The site on the PemK-like protein posed a problem of mixed chemistry: nonpolar side chains lay among charged and polar groups across strands, loops and a helix. A binder had to cover the greasy surface without burying polar groups unpaired. All structures and binding effects described here were computed, not measured.

Target sequence: MTAFEELERGEIVWASDPLSEKGRPMLVLGAPRFPTHGVQLITVLISTKPYHEAALTLRDGDYEGDPLGERSHVLPWSLATLNSAADVDRFLTSLVDDRTEDVVNQVIDYISS

Starting 93-residue minibinder: GIDWEDLSDEEIQEIRFELLLKLKKLFKENGYWKIKDDEEKEQKDFALLDMLSTDDKKEKEKRYNDYKEAGKDESYKKYFDKDFLDLLESVIN

Modelled complex:
């Protein structure tokens, strides 16, 4: 069993997409601190297709561990709230700290600005 | 609702893109982009995303009430002020 309630911003997981019931890689943005009581995760989907020009392309050097197998893009409009116990299947990899800060800030700024 | 098994990957991404545009419009209409405290902005962003991540009105109401109760706590009162709670309530419908 993995400790999914301890997932942190910048980690990439394989999880069930609520809209399609398919597994997809997702970048963890964090959890709301209050009403979730530590079980919800807010994520953005990662895909090999960029779909729109706002997609954020990841490079091999962006990963702390093994890169995802194909060139991948963070999709800042593609948001999902997951139940960490029910929806997350496994940890895949993570972004290095500097890239985590950069990508997450760009996603949050894209959503909120 | 939508029958999830009938949606293509392209349709799912377009639906999410359109929801994002609605979210950005709500931010602009409510002056939300003016928040400069990184933690306050992050907490409010994630709470609003939490509200928008479900189509179930009863679940939206439950989450809104949880945030409203959190706003009574001195430690979290500044994140869940009246104007922000009004915004969260507005997305229930």
């Amino acid at each position: 069993m993995t400790a999914f309630e301890e997932l942190e911003r910048g980690e990439i997981v394989w999880a069930s997409d609520p809209l399609s019931e398919k597994g997809r890689p997702m970048l963890v943005l964090g959890a709301p601190r209050f009403p979730t009581h530590g079980v919800q995760l807010i994520t953005v989907l990662i895909s090999t297709k960029p779909y729109h020009e706002a997609a954020l392309t990841l490079r091999d050097g962006d990963y702390e561990g093994d890169p995802l197998g194909e060139r991948s893009h963070v999709l800042p409009w593609s948001l999902a709230t997951l139940n960490s116990a029910a929806d997350v299947d496994r940890f895949l990899t993570s972004l290095v700290d500097d890239r985590t800060e950069d990508v997450v800030n760009q996603v949050i700024d894209y959503i909120s600005s | 609702g939508i029958d999830w098994e009938d949606l293509s990957d392209e349709e799912i991404q377009e639906i999410r893109f359109e929801l994002l545009l609605k979210l950005k419009k709500l931010f602009k209409e409510n002056g939300y982009w003016k928040i400069k405290d990184d933690e306050e902005k992050e907490q409010k962003d994630f709470a609003l995303l939490d509200m928008l991540s479900t189509d179930d009105k009863k679940e939206k109401e439950k989450r809104y009430n949880d945030y409203k109760e959190a706003g009574k706590d001195e430690s979290y009162k500044k994140y869940f002020d009246k104007d922000f709670l009004d915004l969260l309530e507005s997305v229930i419908n």

Each variant was made from the best binder so far, called the reference, and compared with it.

The edit p.Phe17Tyr, in helix 1, left predicted binding unchanged. Neither the start nor this variant could be placed reliably on the target, so the added hydroxyl had no identifiable partner. The start remained the reference.

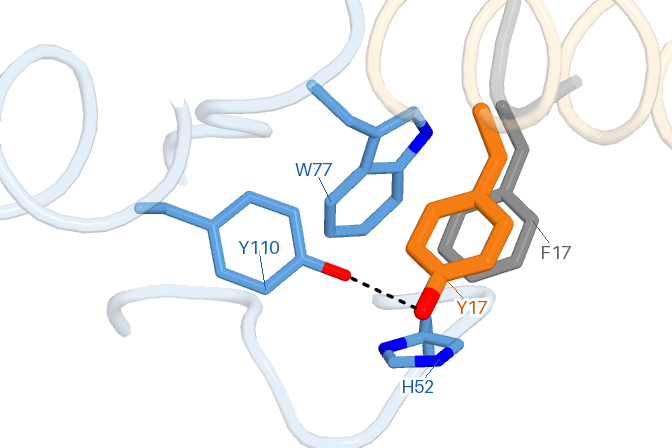
The edit p.Phe17Tyr, with the old side chain in gray, the new one in orange, and target His52, Trp77 and Tyr110 in blue. Throughout, dashed lines are the polar contacts of just the one model drawn; the text goes by what most predictions agree on, which may be fewer bonds.

Next door, p.Arg16Ile reduced predicted binding and was dropped. A long, positive side chain became a branched, nonpolar one, but without a dependable model of either complex, contacts could not explain the loss.

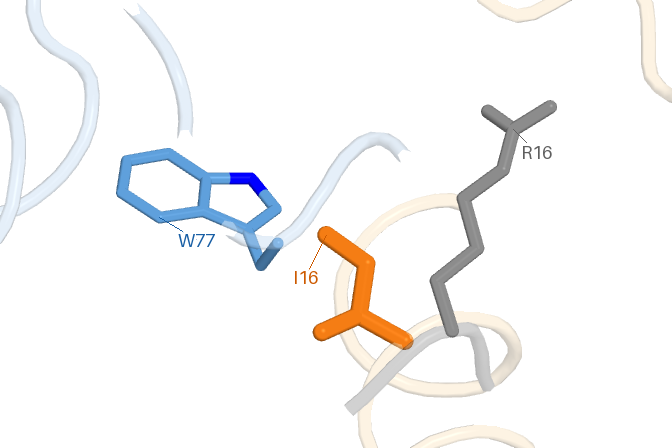
The edit p.Arg16Ile near target Trp77, with the old binder overlaid on the new pose.

With p.Leu20Phe, also in helix 1, predicted binding improved. The binder now took a defined position, with Phe20 against target Trp77, Leu79, Tyr110 and Ile111. The broad ring probably filled this hydrophobic patch more fully than leucine could. This variant became the reference.

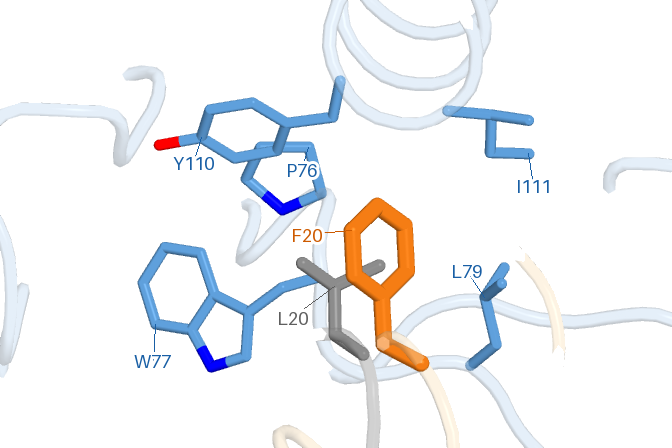
The edit p.Leu20Phe among target Pro76, Trp77, Leu79, Tyr110 and Ile111.

The loop edit p.Phe80Tyr probably reduced predicted binding and was not kept. Phenylalanine had rested against target Phe34, which tyrosine only grazed. Some packing appeared elsewhere, but binder Lys24 lost its hydrogen bond to target Ser113. The hydroxyl may have suited its nonpolar surroundings poorly.

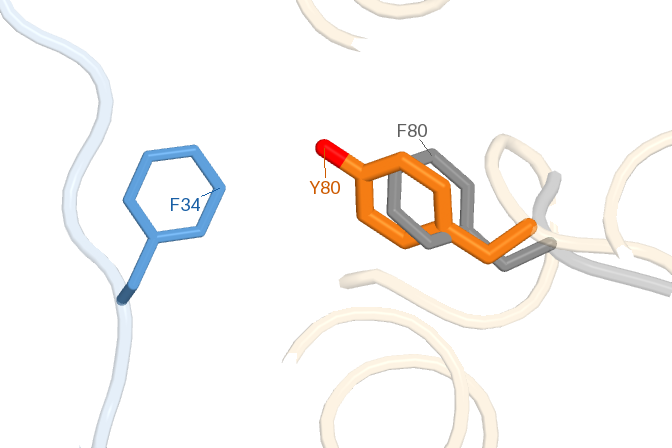
The edit p.Phe80Tyr beside target Phe34, with the old binder overlaid on the new pose.

Combining p.Leu23Gly in helix 1 with p.Asp38Arg in helix 2 greatly reduced predicted binding. Leu23 had only brushed target Leu79 and Ile111, and Asp38 had no consistent partner, yet the variant lost its defined placement. Those sparse contacts did not explain the result or single out either edit. The pair was discarded.

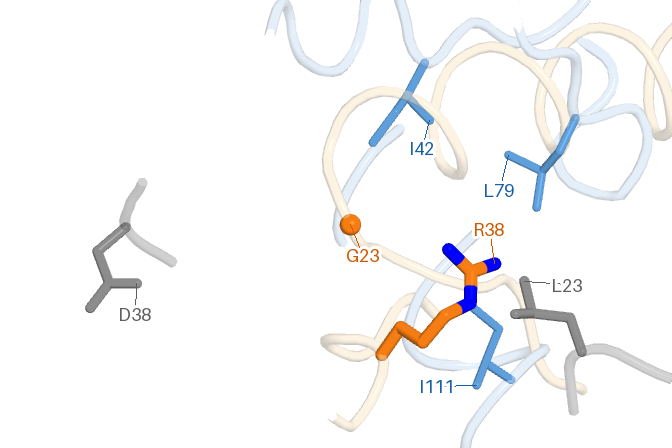
The edits p.Leu23Gly and p.Asp38Arg, overlaid on the earlier pose, with target Ile42, Leu79 and Ile111.

Predicted binding was sharply reduced by p.Lys24Tyr in helix 1 together with p.Asp66Gly in helix 3. Lys24 had lain against target Ile111 and hydrogen-bonded to Ser113, while Asp66 had skimmed target Thr36 and His37. No reliable complex remained. Losing the lysine's contacts or loosening helix 3 with glycine could have been responsible, and neither edit was kept.

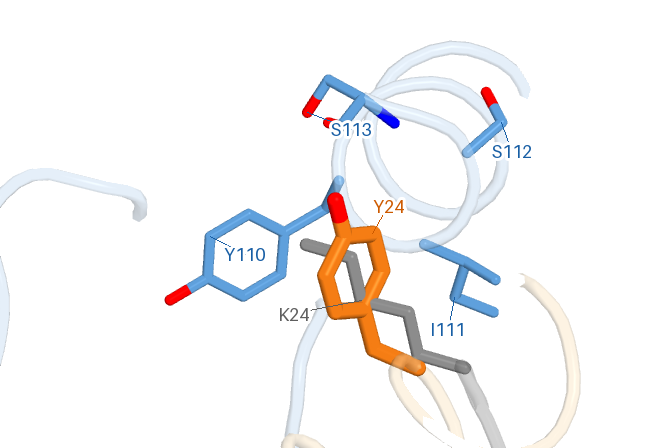
The edit p.Lys24Tyr with target Tyr110, Ile111, Ser112 and Ser113.

In helix 2, p.Phe46Met greatly reduced predicted binding. The ring had nestled among target Pro32, Phe34, Gln40, Leu41, Ile42 and Thr81, whereas the methionine variant had no settled placement. A flexible, unbranched chain may have supported this reference's interface poorly, so Phe46 stayed.

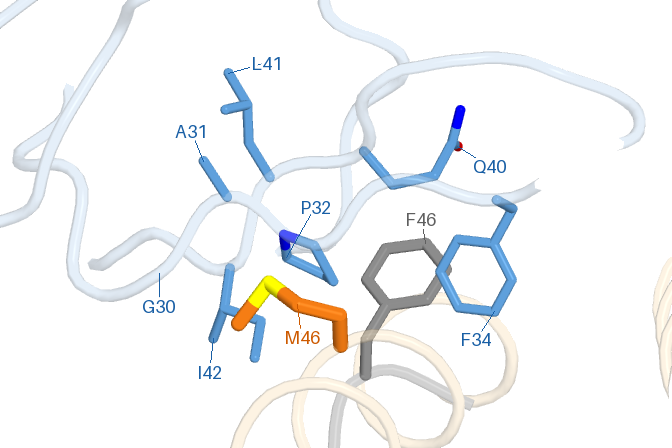
The edit p.Phe46Met, overlaid on the earlier pose, with target Gly30, Ala31, Pro32, Phe34, Gln40, Leu41 and Ile42.

Together, p.Asp45Ala in helix 2 and p.Asp66Asn in helix 3 greatly improved predicted binding. Asp45 had scarcely reached target Ile42; as the binder shifted, Ala45 settled against target Ile111. Asn66 made firmer contact with target Thr36 than aspartate had. Binder Leu23, Trp33 and Lys41 gained packing on target Ile111, Ser112 and Ile108, respectively, although Phe20 drew away from target Leu79 and Phe80 from target Phe34. Removing negative charge plausibly made these surfaces cheaper to bury, but the edits' shares could not be separated. Both entered the reference.

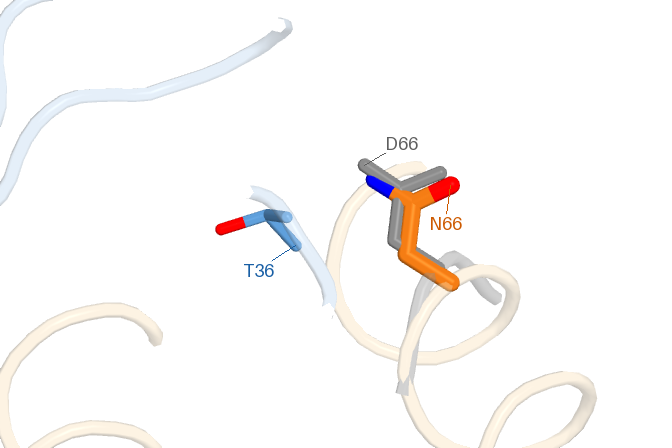
The edit p.Asp66Asn beside target Thr36, with the old binder overlaid on the new pose.

Made alone on this reference, p.Leu23Gly improved predicted binding by a large margin and was carried forward. Glycine gave up most of leucine's contact with target Ile111. However, binder Phe17 gained packing on target Tyr110, and binder Lys28 hydrogen-bonded to the backbone of target Ser113, while some packing on target Leu19 and Phe34 disappeared. Removing bulk may have let helix 1 seat better. The earlier loss with glycine here might therefore have reflected the accompanying Arg38 or the different reference.

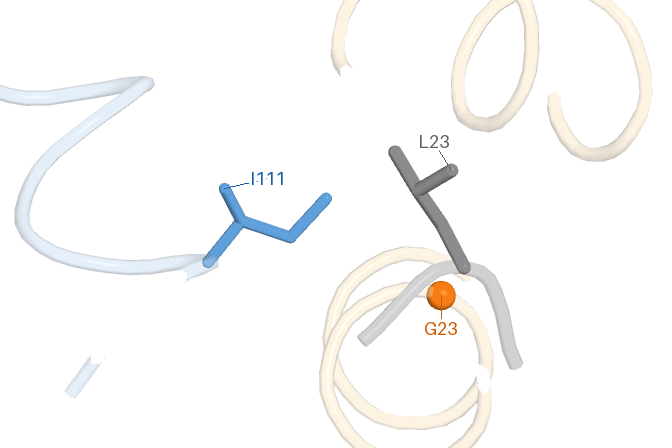
The edit p.Leu23Gly beside target Ile111.

The charge reversal p.Asp9Lys, early in helix 1, left predicted binding unchanged. Aspartate's salt bridges to target Lys22 and Arg24 gave way to a glancing contact with target Tyr51. The bridges may have added little, as is common when water competes for the charges. Asp9 was retained.

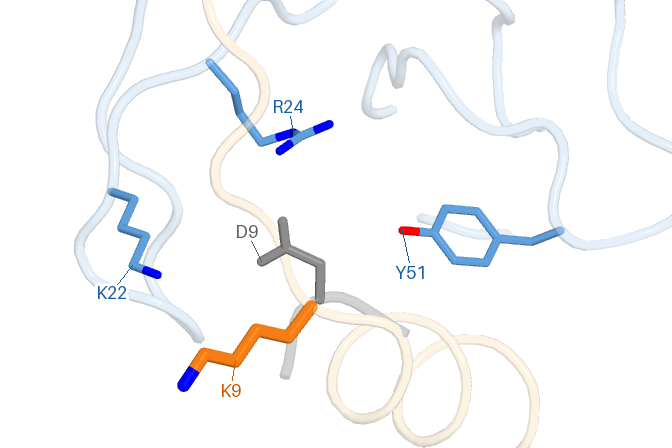
The edit p.Asp9Lys with target Lys22, Arg24 and Tyr51.

Predicted binding held steady with p.Asp50Met in helix 2 and p.Arg63Asp in helix 3. Met50 kept contact with target Ile42 and added Gln40, but lost aspartate's hydrogen bond to target Thr81, which bonded to binder Ser53 instead. Asp63 replaced arginine's packing on target Gln40 and Thr81 with a hydrogen bond to Gln40. These exchanges may have balanced, and the reference stood.

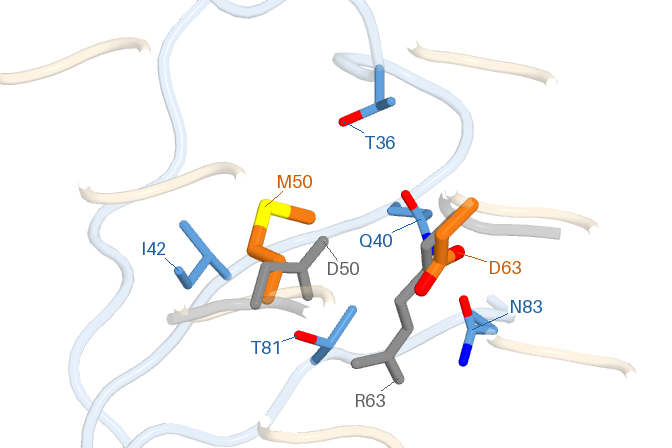
The edits p.Asp50Met and p.Arg63Asp with target Thr36, Gln40, Ile42, Thr81 and Asn83.

Pairing p.Gly23Leu in helix 1 with p.Tyr67Ser in helix 3 reduced predicted binding. Leu23 regained its packing on target Ile111, but binder Phe17 lost target His52 and Tyr110, and binder Gln13 lost target Leu75. Serine also gave up tyrosine's contacts with target Pro35 and Thr36. Renewed crowding at position 23 fitted the earlier single edit, though the missing ring could also have mattered. Both edits were dropped.

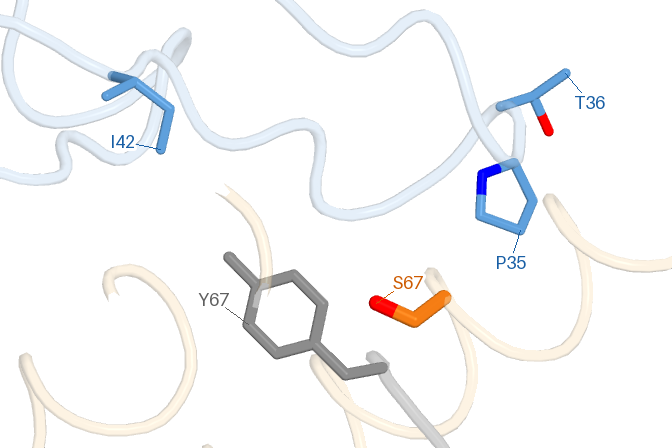
The edit p.Tyr67Ser with target Pro35, Thr36 and Ile42.

In helix 1, p.Glu14Asp made no appreciable difference to predicted binding and was not adopted. The shorter acid lost the hydrogen bond to target His52, and binder Glu10 lost its salt bridge to target Lys49, suggesting that neither link was essential.

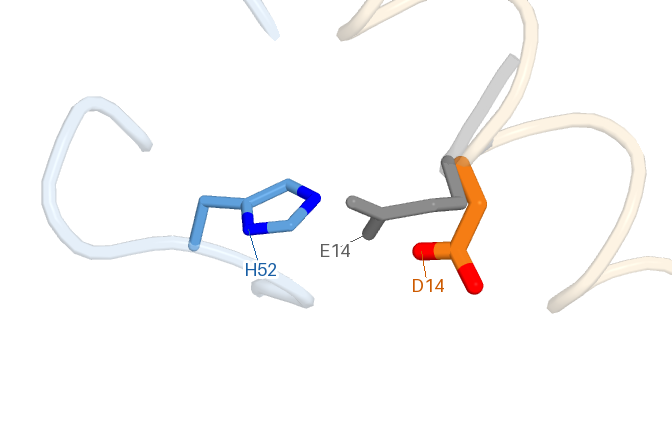
The edit p.Glu14Asp beside target His52.

The helix 1 pair p.Asp9Pro and p.Gln13His left predicted binding unchanged. Proline forfeited the salt bridges to target Lys22 and Arg24, but was perhaps tolerated because it lay near the helix's start. Like glutamine, His13 lay against target Tyr51 and Leu75 and hydrogen-bonded to Trp77 and Ser78, and it also reached target Leu45. The reference was kept.

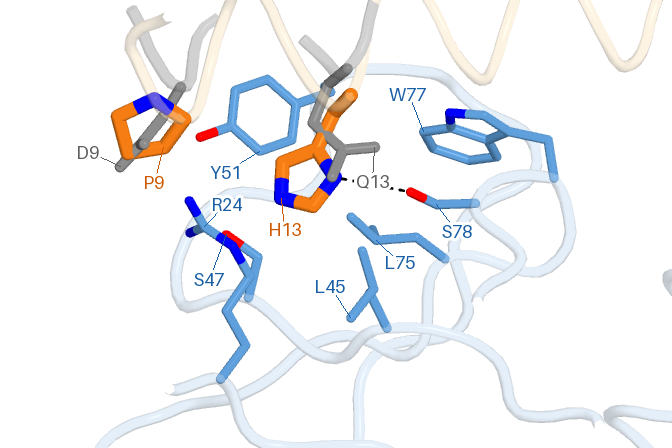
The edits p.Gln13His and p.Asp9Pro with target Arg24, Leu45, Ser47, Tyr51, Leu75, Trp77 and Ser78.

With p.Glu14Ser and p.Leu21Phe, both in helix 1, predicted binding stayed about the same. Ser14 lost the hydrogen bond to target His52, and Phe21 lacked even leucine's faint contact with target Tyr110. The added ring apparently had nothing to cover, and neither edit went forward.

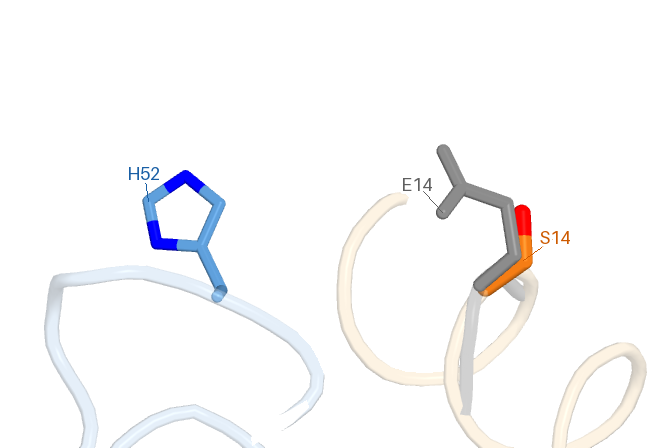
The edit p.Glu14Ser near target His52.

The helix 2 edit p.Phe46Leu left predicted binding essentially unchanged. In this reference the ring contacted target Leu29, Phe34, Ile42, Val104, Val107 and Ile108; leucine kept only Phe34, which binder Tyr67 now also reached. The contacts alone did not explain this tolerance. Branched leucine may have fitted better than methionine, or the remodelled interface may have depended less on this position. Phe46 remained.

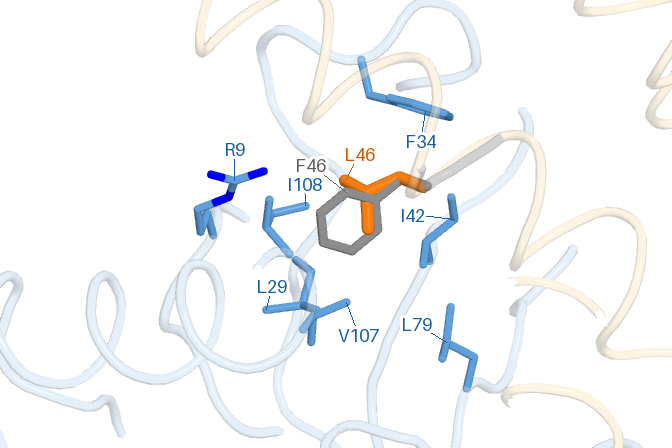
The edit p.Phe46Leu among target Arg9, Leu29, Phe34, Ile42, Leu79, Val107 and Ile108.

In helix 1, p.Leu19Trp improved predicted binding. The binder's leucine had made no lasting contact, whereas tryptophan reached the target's own Leu19 in a loop. The larger ring probably buried additional nonpolar surface. A close approach between like charges, binder Glu5 and target Glu21, also disappeared, although binder Phe17 lost its packing on target Tyr110 and Lys28 its hydrogen bond to target Ser113. The edit was kept.

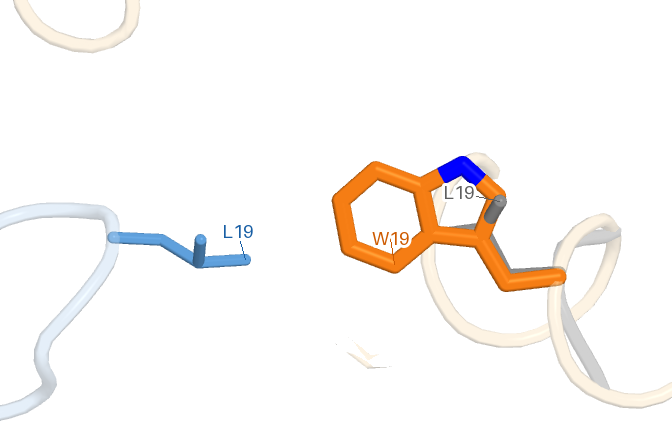
The binder edit p.Leu19Trp beside target Leu19.

This variant was the best overall. It carried p.Leu19Trp, p.Leu20Phe, p.Leu23Gly, p.Asp45Ala and p.Asp66Asn, with a confidently modelled interface and predicted binding greatly improved over the start.

Final sequence: GIDWEDLSDEEIQEIRFEWFLKGKKLFKENGYWKIKDDEEKEQKAFALLDMLSTDDKKEKEKRYNNYKEAGKDESYKKYFDKDFLDLLESVIN

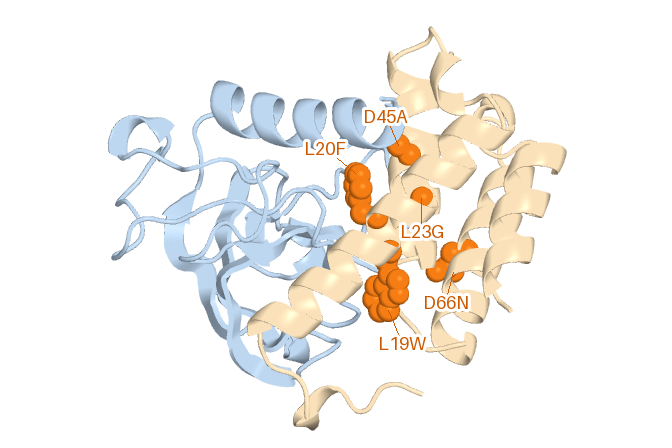
The final complex, with the target pale blue, the binder pale orange, and side chains that differ from the start as orange spheres.

The predictions favored large aromatic side chains where they could reach nonpolar surface: binder Phe20 against target Trp77, Tyr110 and Ile111, and binder Trp19 against target Leu19. They preferred glycine to leucine at binder position 23, beside target Ile111, and the uncharged pair Ala45 and Asn66 to aspartates. Binder Phe46 covered the hydrophobic patch around target Phe34, although leucine sufficed in a later reference.

They also favored keeping binder Arg16, which formed a salt bridge with target Asp17 in the final model, and, less certainly, binder Lys24, Tyr67 and Phe80. The polar contacts at binder positions 9 and 14 appeared dispensable. The choices to avoid, in the backgrounds tested, were isoleucine at 16, leucine's bulk at 23, methionine at 46 and probably tyrosine at 80.